Scientist: The target is a Knr4/Smi1-like domain-containing protein from Niastella: MNFLNESYLKFQFIYPPEYIRIVELGLVNIQPWEILVDDRVKLRYEGLKSRYPERKLIPFAQRRDCDDVACWDLNNEGKLIIIHDYASVGYELVKEYNTFWDWFRDAIDDMVNFINDDIE

The starting design is an 89-residue minibinder: GIEYESRGNEISVTAPLPPANKNIRVNVVITIDEDGNVTARASSSISDATVEVEPLDDELRVRVYVKLDGEVAAKRFRVRLEDGEVEEL

Predicted complex (target, then binder):
């Protein structure tokens, strides 16, 4: 699994150690959230850059069931934000999180609910 | 709704884009070559359309959109690689 690197980005970005740790633990398919690596993270990165040129976003996860994307906002000190991709410019910001763990806990709660709906 | 036709290595998709009162229709043509490379093009009833294809193991996840008056009209669908079936997402 490959992350976005400096050679590709043309600038330095250091992934948060918390994120690296969950990927190392294999916590990458936490439906409905999916961790973005390899060609999928490149596709989303380039798409977000094209659709929201005033933003500087590093995507790291996306939802399979809607167009929400979790990103680090490099124009705001790496703040973790949720973008509704394909929204009109100015209407894409869904939510902000103070820490990676705040987002991860919500993602796990979503996964628990997703599993409970499946098993009844 | 979404309509489609699969002919060999080509899938043609026609669909309305929201909101319905704008009467926007889109055509998407997706081609899969012998090496598995995917290309797509799109057009709409009002302007050029943009298409983005995300290949996954068993399906293509596709977005198509136009910009109208500063707003985006978009639709999501998937193409199942096994048989070319198209489903709106």
């Amino acid at each position: 699994m490959n992350f976005l690197n400096e050679s590709y980005l043309k600038f330095q970005f250091i992934y948060p150690p918390e994120y690296i740790r969950i990927v190392e633990l294999g916590l990458v398919n936490i439906q409905p959230w999916e961790i973005l690596v390899d060609d999928r993270v490149k596709l989303r990165y380039e798409g977000l850059k094209s659709r929201y040129p005033e933003r500087k976003l590093i995507p790291f996860a996306q939802r399979r069931d809607c167009d929400d994307v979790a990103c680090w906002d490099l124009n705001n000190e790496g703040k973790l934000i949720i973008i509704h991709d394909y929204a009109s410019v100015g209407y894409e910001l869904v939510k902000e999180y103070n820490t990676f763990w705040d987002w991860f806990r919500d993602a796990i709660d979503d996964m628990v609910n997703f599993i409970n709906d499946d098993i009844e | 709704g979404i309509e489609y036709e699969s002919r060999g290595n080509e899938i043609s998709v026609t669909a309305p884009l929201p909101p319905a009162n704008k009467n926007i229709r889109v055509n998407v043509v997706i081609t899969i070559d012998e090496d598995g490379n995917v290309t797509a093009r799109a057009s709409s009833s009002i302007s050029d359309a943009t298409v983005e294809v995300e290949p996954l193991d068993d399906e293509l996840r596709v977005r198509v959109y136009v910009k109208l008056d500063g707003e985006v009209a978009a639709k999501r669908f998937r193409v199942r690689l096994e048989d070319g079936e198209v489903e709106e997402l």

Where does it sit?

Colleague: Its strands cover an arginine-rich target surface: helical Arg40, Leu43, Arg44 and Arg51, strand residues Glu34 and Gln62, and loops bearing Arg64, Asp67 and Tyr86 through Val89. Every structure and every gain, loss or tie here is computed, not measured.

Scientist: The first candidate changes binder arginine 61 to glutamate, arginine 63 to leucine and valine 72 to isoleucine. Arg61 lies against target Arg64, Arg63 pairs with target Asp67, and Val72 touches target Tyr86. Does affinity mature?

Colleague: No, predicted affinity erodes sharply, and no reliable pose emerges. Losing the Asp67 salt bridge may contribute, but the three effects are entangled.

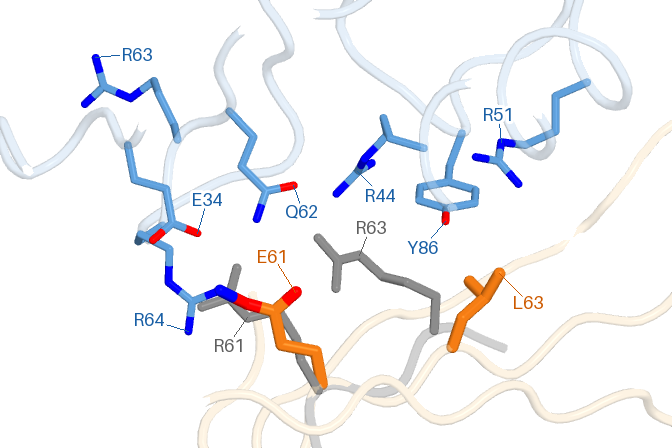
Binder substitutions Arg61 to glutamate and Arg63 to leucine near target Glu34, Arg64 and Tyr86, with old side chains gray, new ones orange and target residues blue. Only one of the repeated predictions is pictured each time, with dashes for its possible hydrogen bonds; the text follows the consensus of the predictions, so the two can differ.

Scientist: Binder Tyr65 rests on target Arg51 and Tyr86. How would you characterise tyrosine 65 to arginine?

Colleague: Very unfavourable: modelled binding suffers and the placement becomes uncertain. Probably the ring's packing is missed, and the new charge repels Arg51.

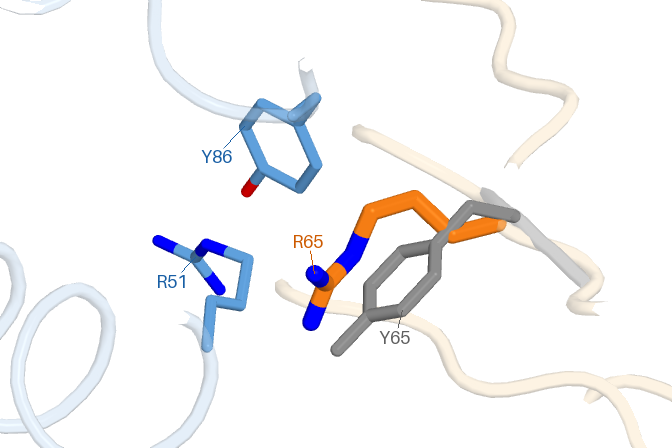
Tyr65 to arginine, overlaid on the earlier pose, with target Arg51 and Tyr86.

Scientist: Binder Val72 touches target Tyr86, and its backbone hydrogen-bonds to target Ser88. Does valine 72 to alanine sacrifice strength?

Colleague: Yes, predicted strength drops, with no dependable pose. Alanine can still make backbone bonds, so lost nonpolar bulk is the likelier cause.

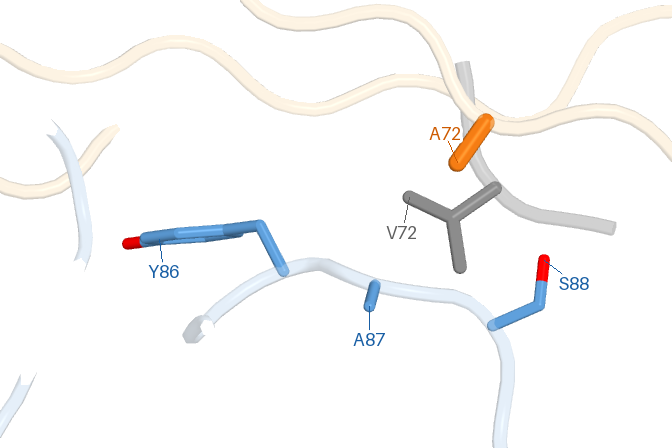
Val72 to alanine, with target Tyr86, Ala87 and Ser88.

Scientist: In a binder loop, Leu56 leans on target Arg40. With leucine 56 to arginine, is binding tighter or looser than the running best's?

Colleague: Looser, by prediction, and the docking is unclear. A positive charge beside Arg40 is presumably unwelcome.

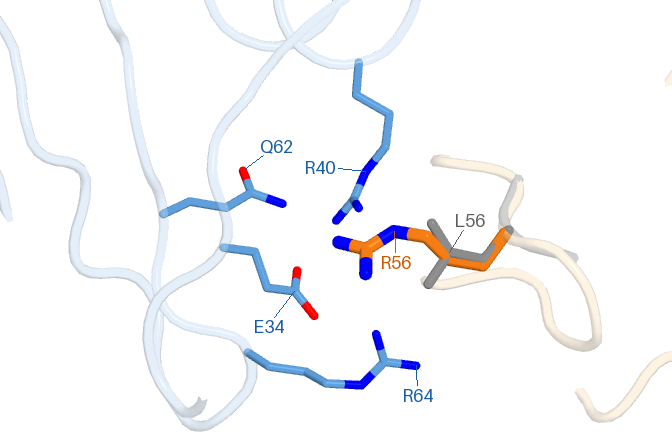
Leu56 to arginine, overlaid on the earlier pose, with target Arg40 and Arg64.

Scientist: Binder Glu54 pairs with target Arg40, touches Leu43 and hydrogen-bonds to Gln62. What follows from glutamate 54 to lysine?

Colleague: Computed binding becomes much weaker, without a settled pose. The charge reversal likely turns attraction to Arg40 into repulsion.

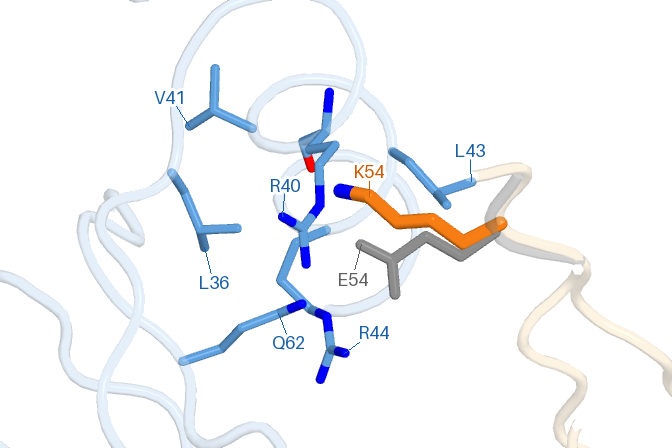
Glu54 to lysine, overlaid on the earlier pose, with target Arg40, Leu43 and Gln62.

Scientist: On the same strand, Glu52 pairs with target Arg51, hydrogen-bonds to Tyr86 and touches Leu43. Would glutamate 52 to tryptophan mature affinity?

Colleague: No, expected affinity falls steeply, and no trustworthy complex forms. A bulky, neutral ring cannot make the salt bridge and may crowd the site.

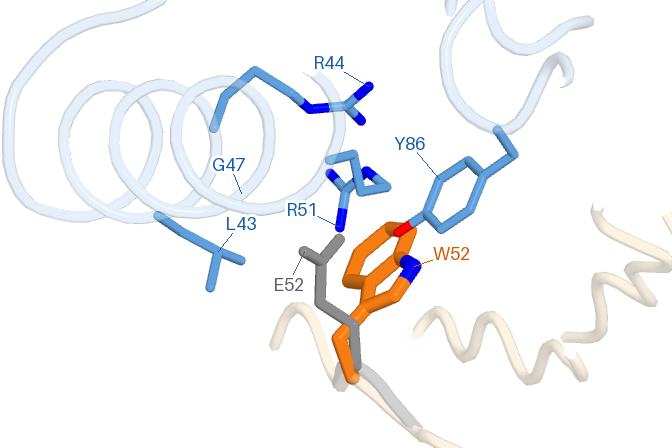
Glu52 to tryptophan, overlaid on the earlier pose, with target Leu43, Arg51 and Tyr86.

Scientist: Binder Lys67 has no lasting target contact. What is the effect of lysine 67 to glutamine?

Colleague: Favourable: predicted binding improves, making this the running best. Gln67 only grazes target Arg51 and Val89, while binder Gly70 gains a backbone-to-backbone hydrogen bond with Val89. Removing a positive charge near Arg51 may let this edge settle closer.

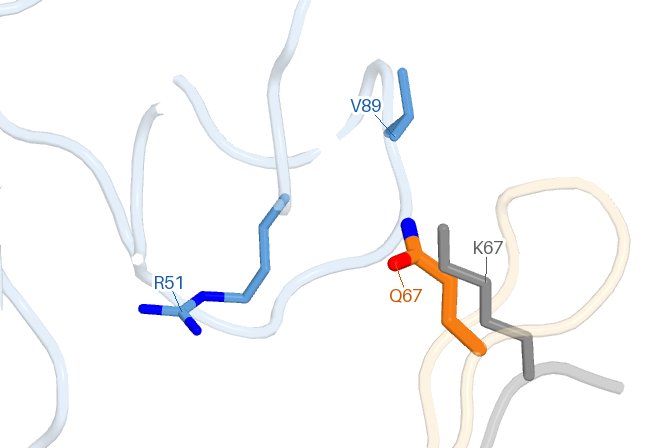
Lys67 to glutamine, with target Arg51 and Val89.

Scientist: Binder Arg41, on another strand, also lacks a steady partner. Does arginine 41 to glutamate cost strength?

Colleague: No, modelled strength is about the same, and the substitution is not kept. Glutamate makes no steady contact either, so charge this far away seems unimportant.

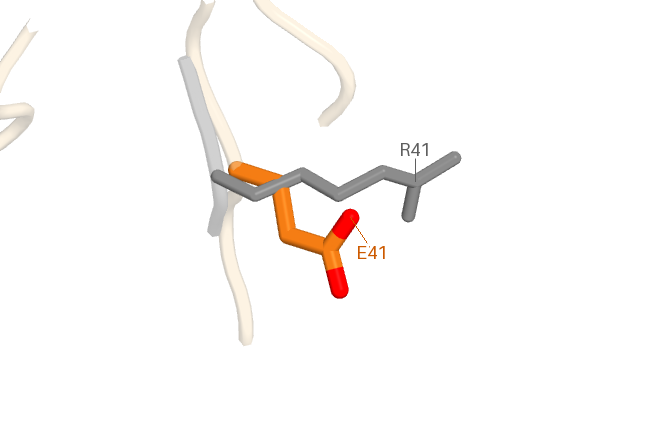
Arg41 to glutamate, with no target residue close enough to show.

Scientist: Binder Glu54 still engages target Arg40, Leu43 and Gln62. Is glutamate 54 to proline tighter or looser?

Colleague: Far looser in the prediction, with no convincing pose. Like lysine, proline removes the acid facing Arg40, and lacking a backbone amide hydrogen, it may also disrupt the strand.

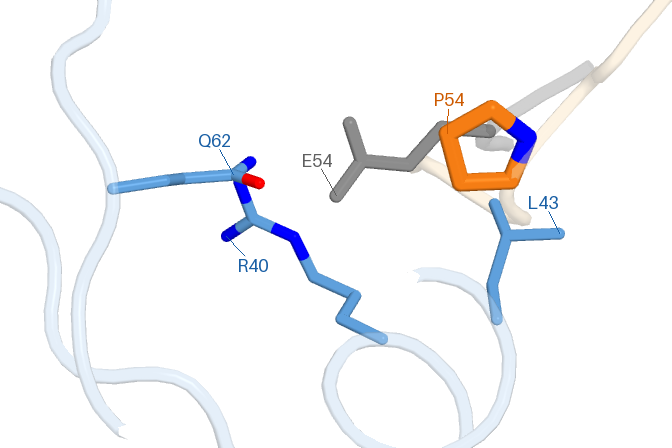
Glu54 to proline, overlaid on the earlier pose, with target Arg40, Leu43 and Gln62.

Scientist: Binder Glu59, initially paired with target Arg64, now just brushes it. What does glutamate 59 to serine do?

Colleague: Predicted binding weakens. Ser59 has no steady contact, binder Leu56 leaves target Arg40, and binder Glu54 nears the like-charged target Glu34, although binder Gln67 gains a hydrogen bond to target Arg51's backbone. The acid may help position this end of the binder.

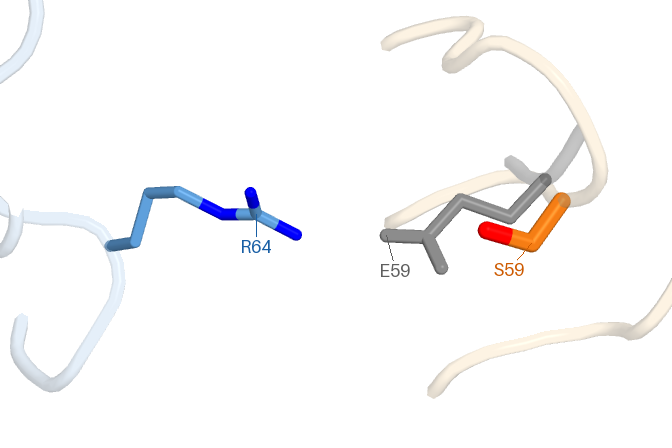
Glu59 to serine, with target Arg64.

Scientist: Binder Val72 now touches target Tyr86, Ala87 and Ser88. Does valine 72 to isoleucine, alone, mature affinity?

Colleague: Yes, computed affinity rises greatly, giving a new running best. Ile72 keeps those contacts and also reaches target Arg51. Binder Gln67 bonds to Arg51's backbone, though binder Arg76 loses its bond to target Arg64's backbone. The extra carbon probably fills space that valine, and alanine more so, leaves empty. That points to the other substitutions for the first candidate's loss.

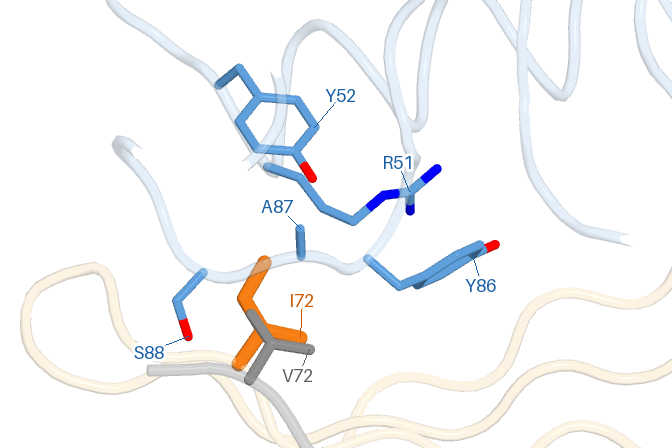
Val72 to isoleucine, with target Arg51, Tyr86, Ala87 and Ser88.

Scientist: Take glutamate 52 to phenylalanine, leucine 56 to isoleucine and glutamine 67 to leucine. Glu52 and Gln67 bond to target Arg51, and Leu56 touches target Arg40. How do they fare together?

Colleague: Very unfavourably: predicted binding suffers and the pose is unresolved. Two polar partners of Arg51 disappear, a plausible cause, though neither is isolated.

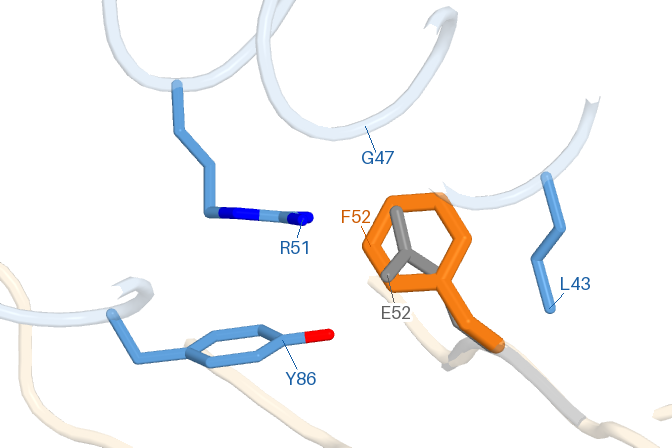
Glu52 to phenylalanine, overlaid on the earlier pose, with target Leu43, Arg51 and Tyr86.

Scientist: Binder Ala74 sits against target Tyr86. Does alanine 74 to glutamate sacrifice strength?

Colleague: Yes, a great deal of modelled strength, leaving no credible pose. The acid probably lands in a tight spot near target Asp67 and Asp85.

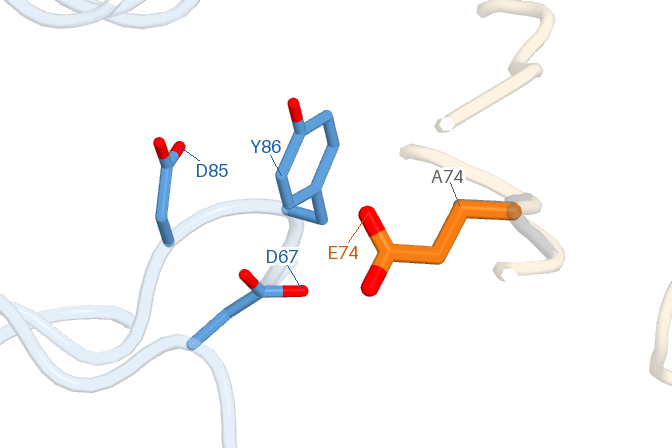
Ala74 to glutamate, overlaid on the earlier pose, with target Asp67, Asp85 and Tyr86.

Scientist: Consider leucine 56 to isoleucine, tyrosine 65 to phenylalanine and alanine 74 to valine. Leu56 touches target Arg40, the other two touch target Tyr86, and Tyr65 also hydrogen-bonds to target Arg51. Tighter or looser?

Colleague: Neither; it is predicted to bind about as well, so the running best stands. The packing survives, Ile56 adds target Arg64, and Phe65 loses the hydrogen bond. Elsewhere, binder acids gain salt bridges to target Arg44 and Arg64, while binder Glu54 releases target Gln62. Similar side chains seem tolerated, though effects may cancel.

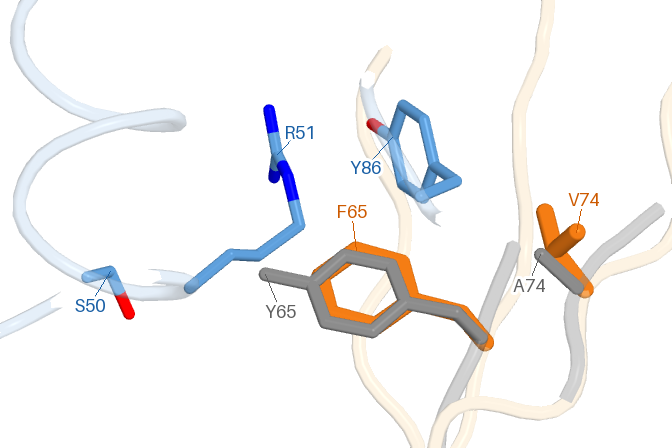
Tyr65 to phenylalanine and Ala74 to valine, with target Arg51 and Tyr86.

Scientist: What comes of threonine 50 to arginine, arginine 63 to histidine and glutamate 71 to methionine? Thr50 has no steady contact, Arg63 meets target Asp67 and Tyr86 but lies near target Arg44, and Glu71 skims target Ser88.

Colleague: Predicted binding strengthens, and all three carry forward. Arg50 hydrogen-bonds to target Ser50, His63 hydrogen-bonds to Asp67 and still touches Tyr86, and Met71 merely skims Ser88. Binder Glu52 gains a salt bridge with Arg44, and binder Arg76 regains its bond to target Arg64's backbone. Histidine may relieve repulsion from Arg44, but the credit cannot be divided.

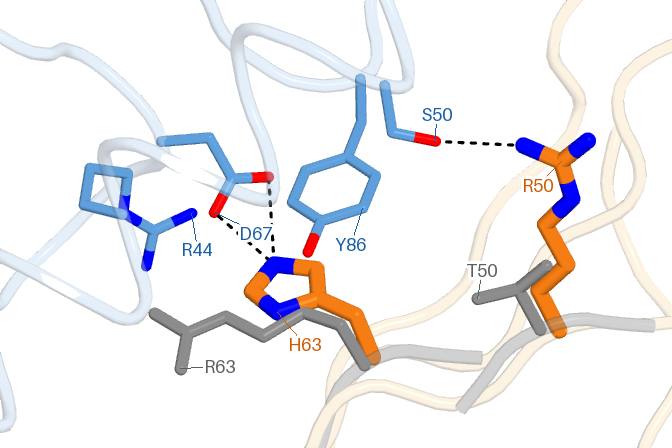
Arg63 to histidine and Thr50 to arginine, with target Arg44, Ser50, Asp67 and Tyr86.

Scientist: Take glycine 70 to isoleucine, isoleucine 72 to valine and arginine 76 to phenylalanine. Gly70 bonds to target Val89, Ile72 spans target Arg51 and Tyr86 through Ser88, and Arg76 holds target Asp67 and the nearby backbone. Does affinity mature?

Colleague: No, computed affinity collapses, with no reliable placement. Valine undoes an earlier gain, phenylalanine cannot replace arginine's polar bonds, and isoleucine may strain the glycine loop; each could contribute.

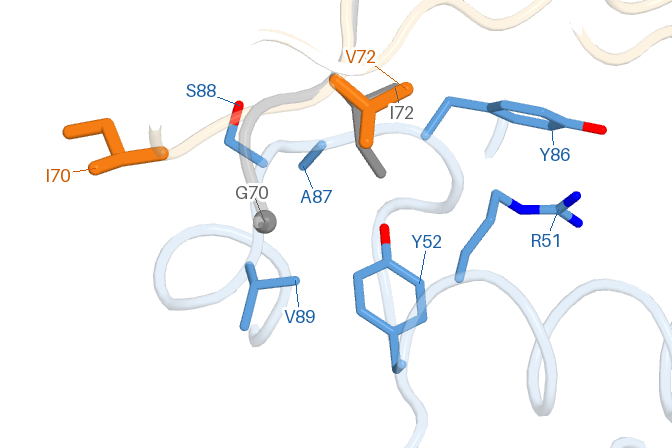
Ile72 to valine and Gly70 to isoleucine, overlaid on the earlier pose, with target Arg51, Tyr86 and Val89.

Scientist: How would you characterise arginine 50 to alanine, glutamine 67 to glutamate and alanine 74 to valine? The old residues contact target Ser50, Arg51 and Tyr86, respectively.

Colleague: As strongly unfavourable for predicted binding, with the pose in doubt. Alanine forfeits the Ser50 bond, and glutamate cannot donate a hydrogen bond to Arg51's backbone. Val74 is tolerated in an earlier combination, so suspicion leans toward those two.

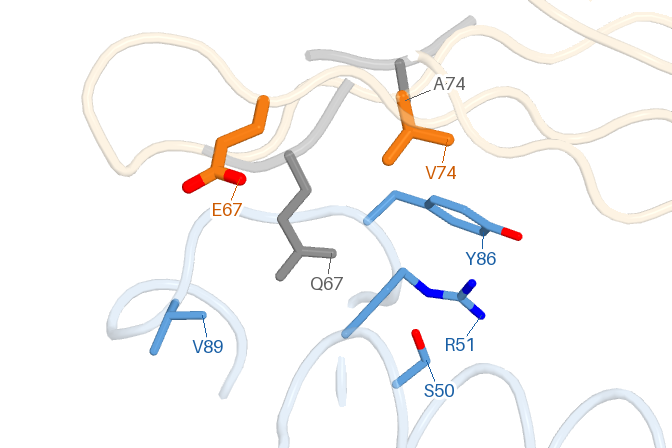
Gln67 to glutamate and Ala74 to valine, overlaid on the earlier pose, with target Arg51 and Tyr86.

Scientist: Binder Arg61 now pairs with target Glu34, while lying near target Arg40 and Arg64. Does arginine 61 to glutamate, alone, sacrifice strength?

Colleague: Yes, expected strength plunges, and no firm pose remains. Facing Glu34 with another acid apparently outweighs any attraction to the arginines. This could also explain the first candidate's loss.

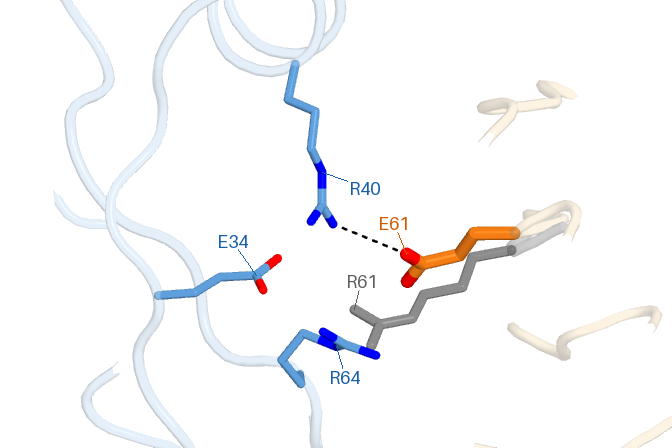
Arg61 to glutamate, with target Glu34, Arg40 and Arg64.

Scientist: Which design is best overall?

Colleague: The one combining binder Arg50, His63, Gln67, Met71 and Ile72, predicted to bind far better than the start, with a confidently modelled interface: GIEYESRGNEISVTAPLPPANKNIRVNVVITIDEDGNVTARASSSISDARVEVEPLDDELRVHVYVQLDGMIAAKRFRVRLEDGEVEEL

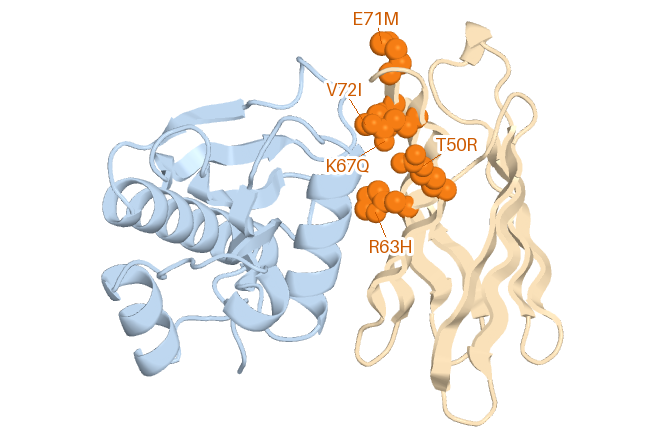
The final complex, target pale blue and binder pale orange, with side chains that differ from the start as orange spheres.

Scientist: What does this target want from a binder?

Colleague: The predictions favour charges matched locally: binder glutamates at 52 and 54 for target Arg40, Arg44 and Arg51, another at 59 near target Arg64, and arginines at 61 and 76 for target Glu34 and Asp67. Around target Tyr86 they favour an aromatic ring at 65, isoleucine at 72 and a small nonpolar residue at 74, while 56 suits an aliphatic side chain against target Arg40. Binder Gln67 and Gly70 bond to the target's backbone, and Arg50 and His63 add hydrogen bonds, though their gain appears only together with Met71. They disfavour positive charge at 54, 56, 65 or 67, acids at 61 or 74, aromatics at 52, proline at 54 and a smaller side chain at 72.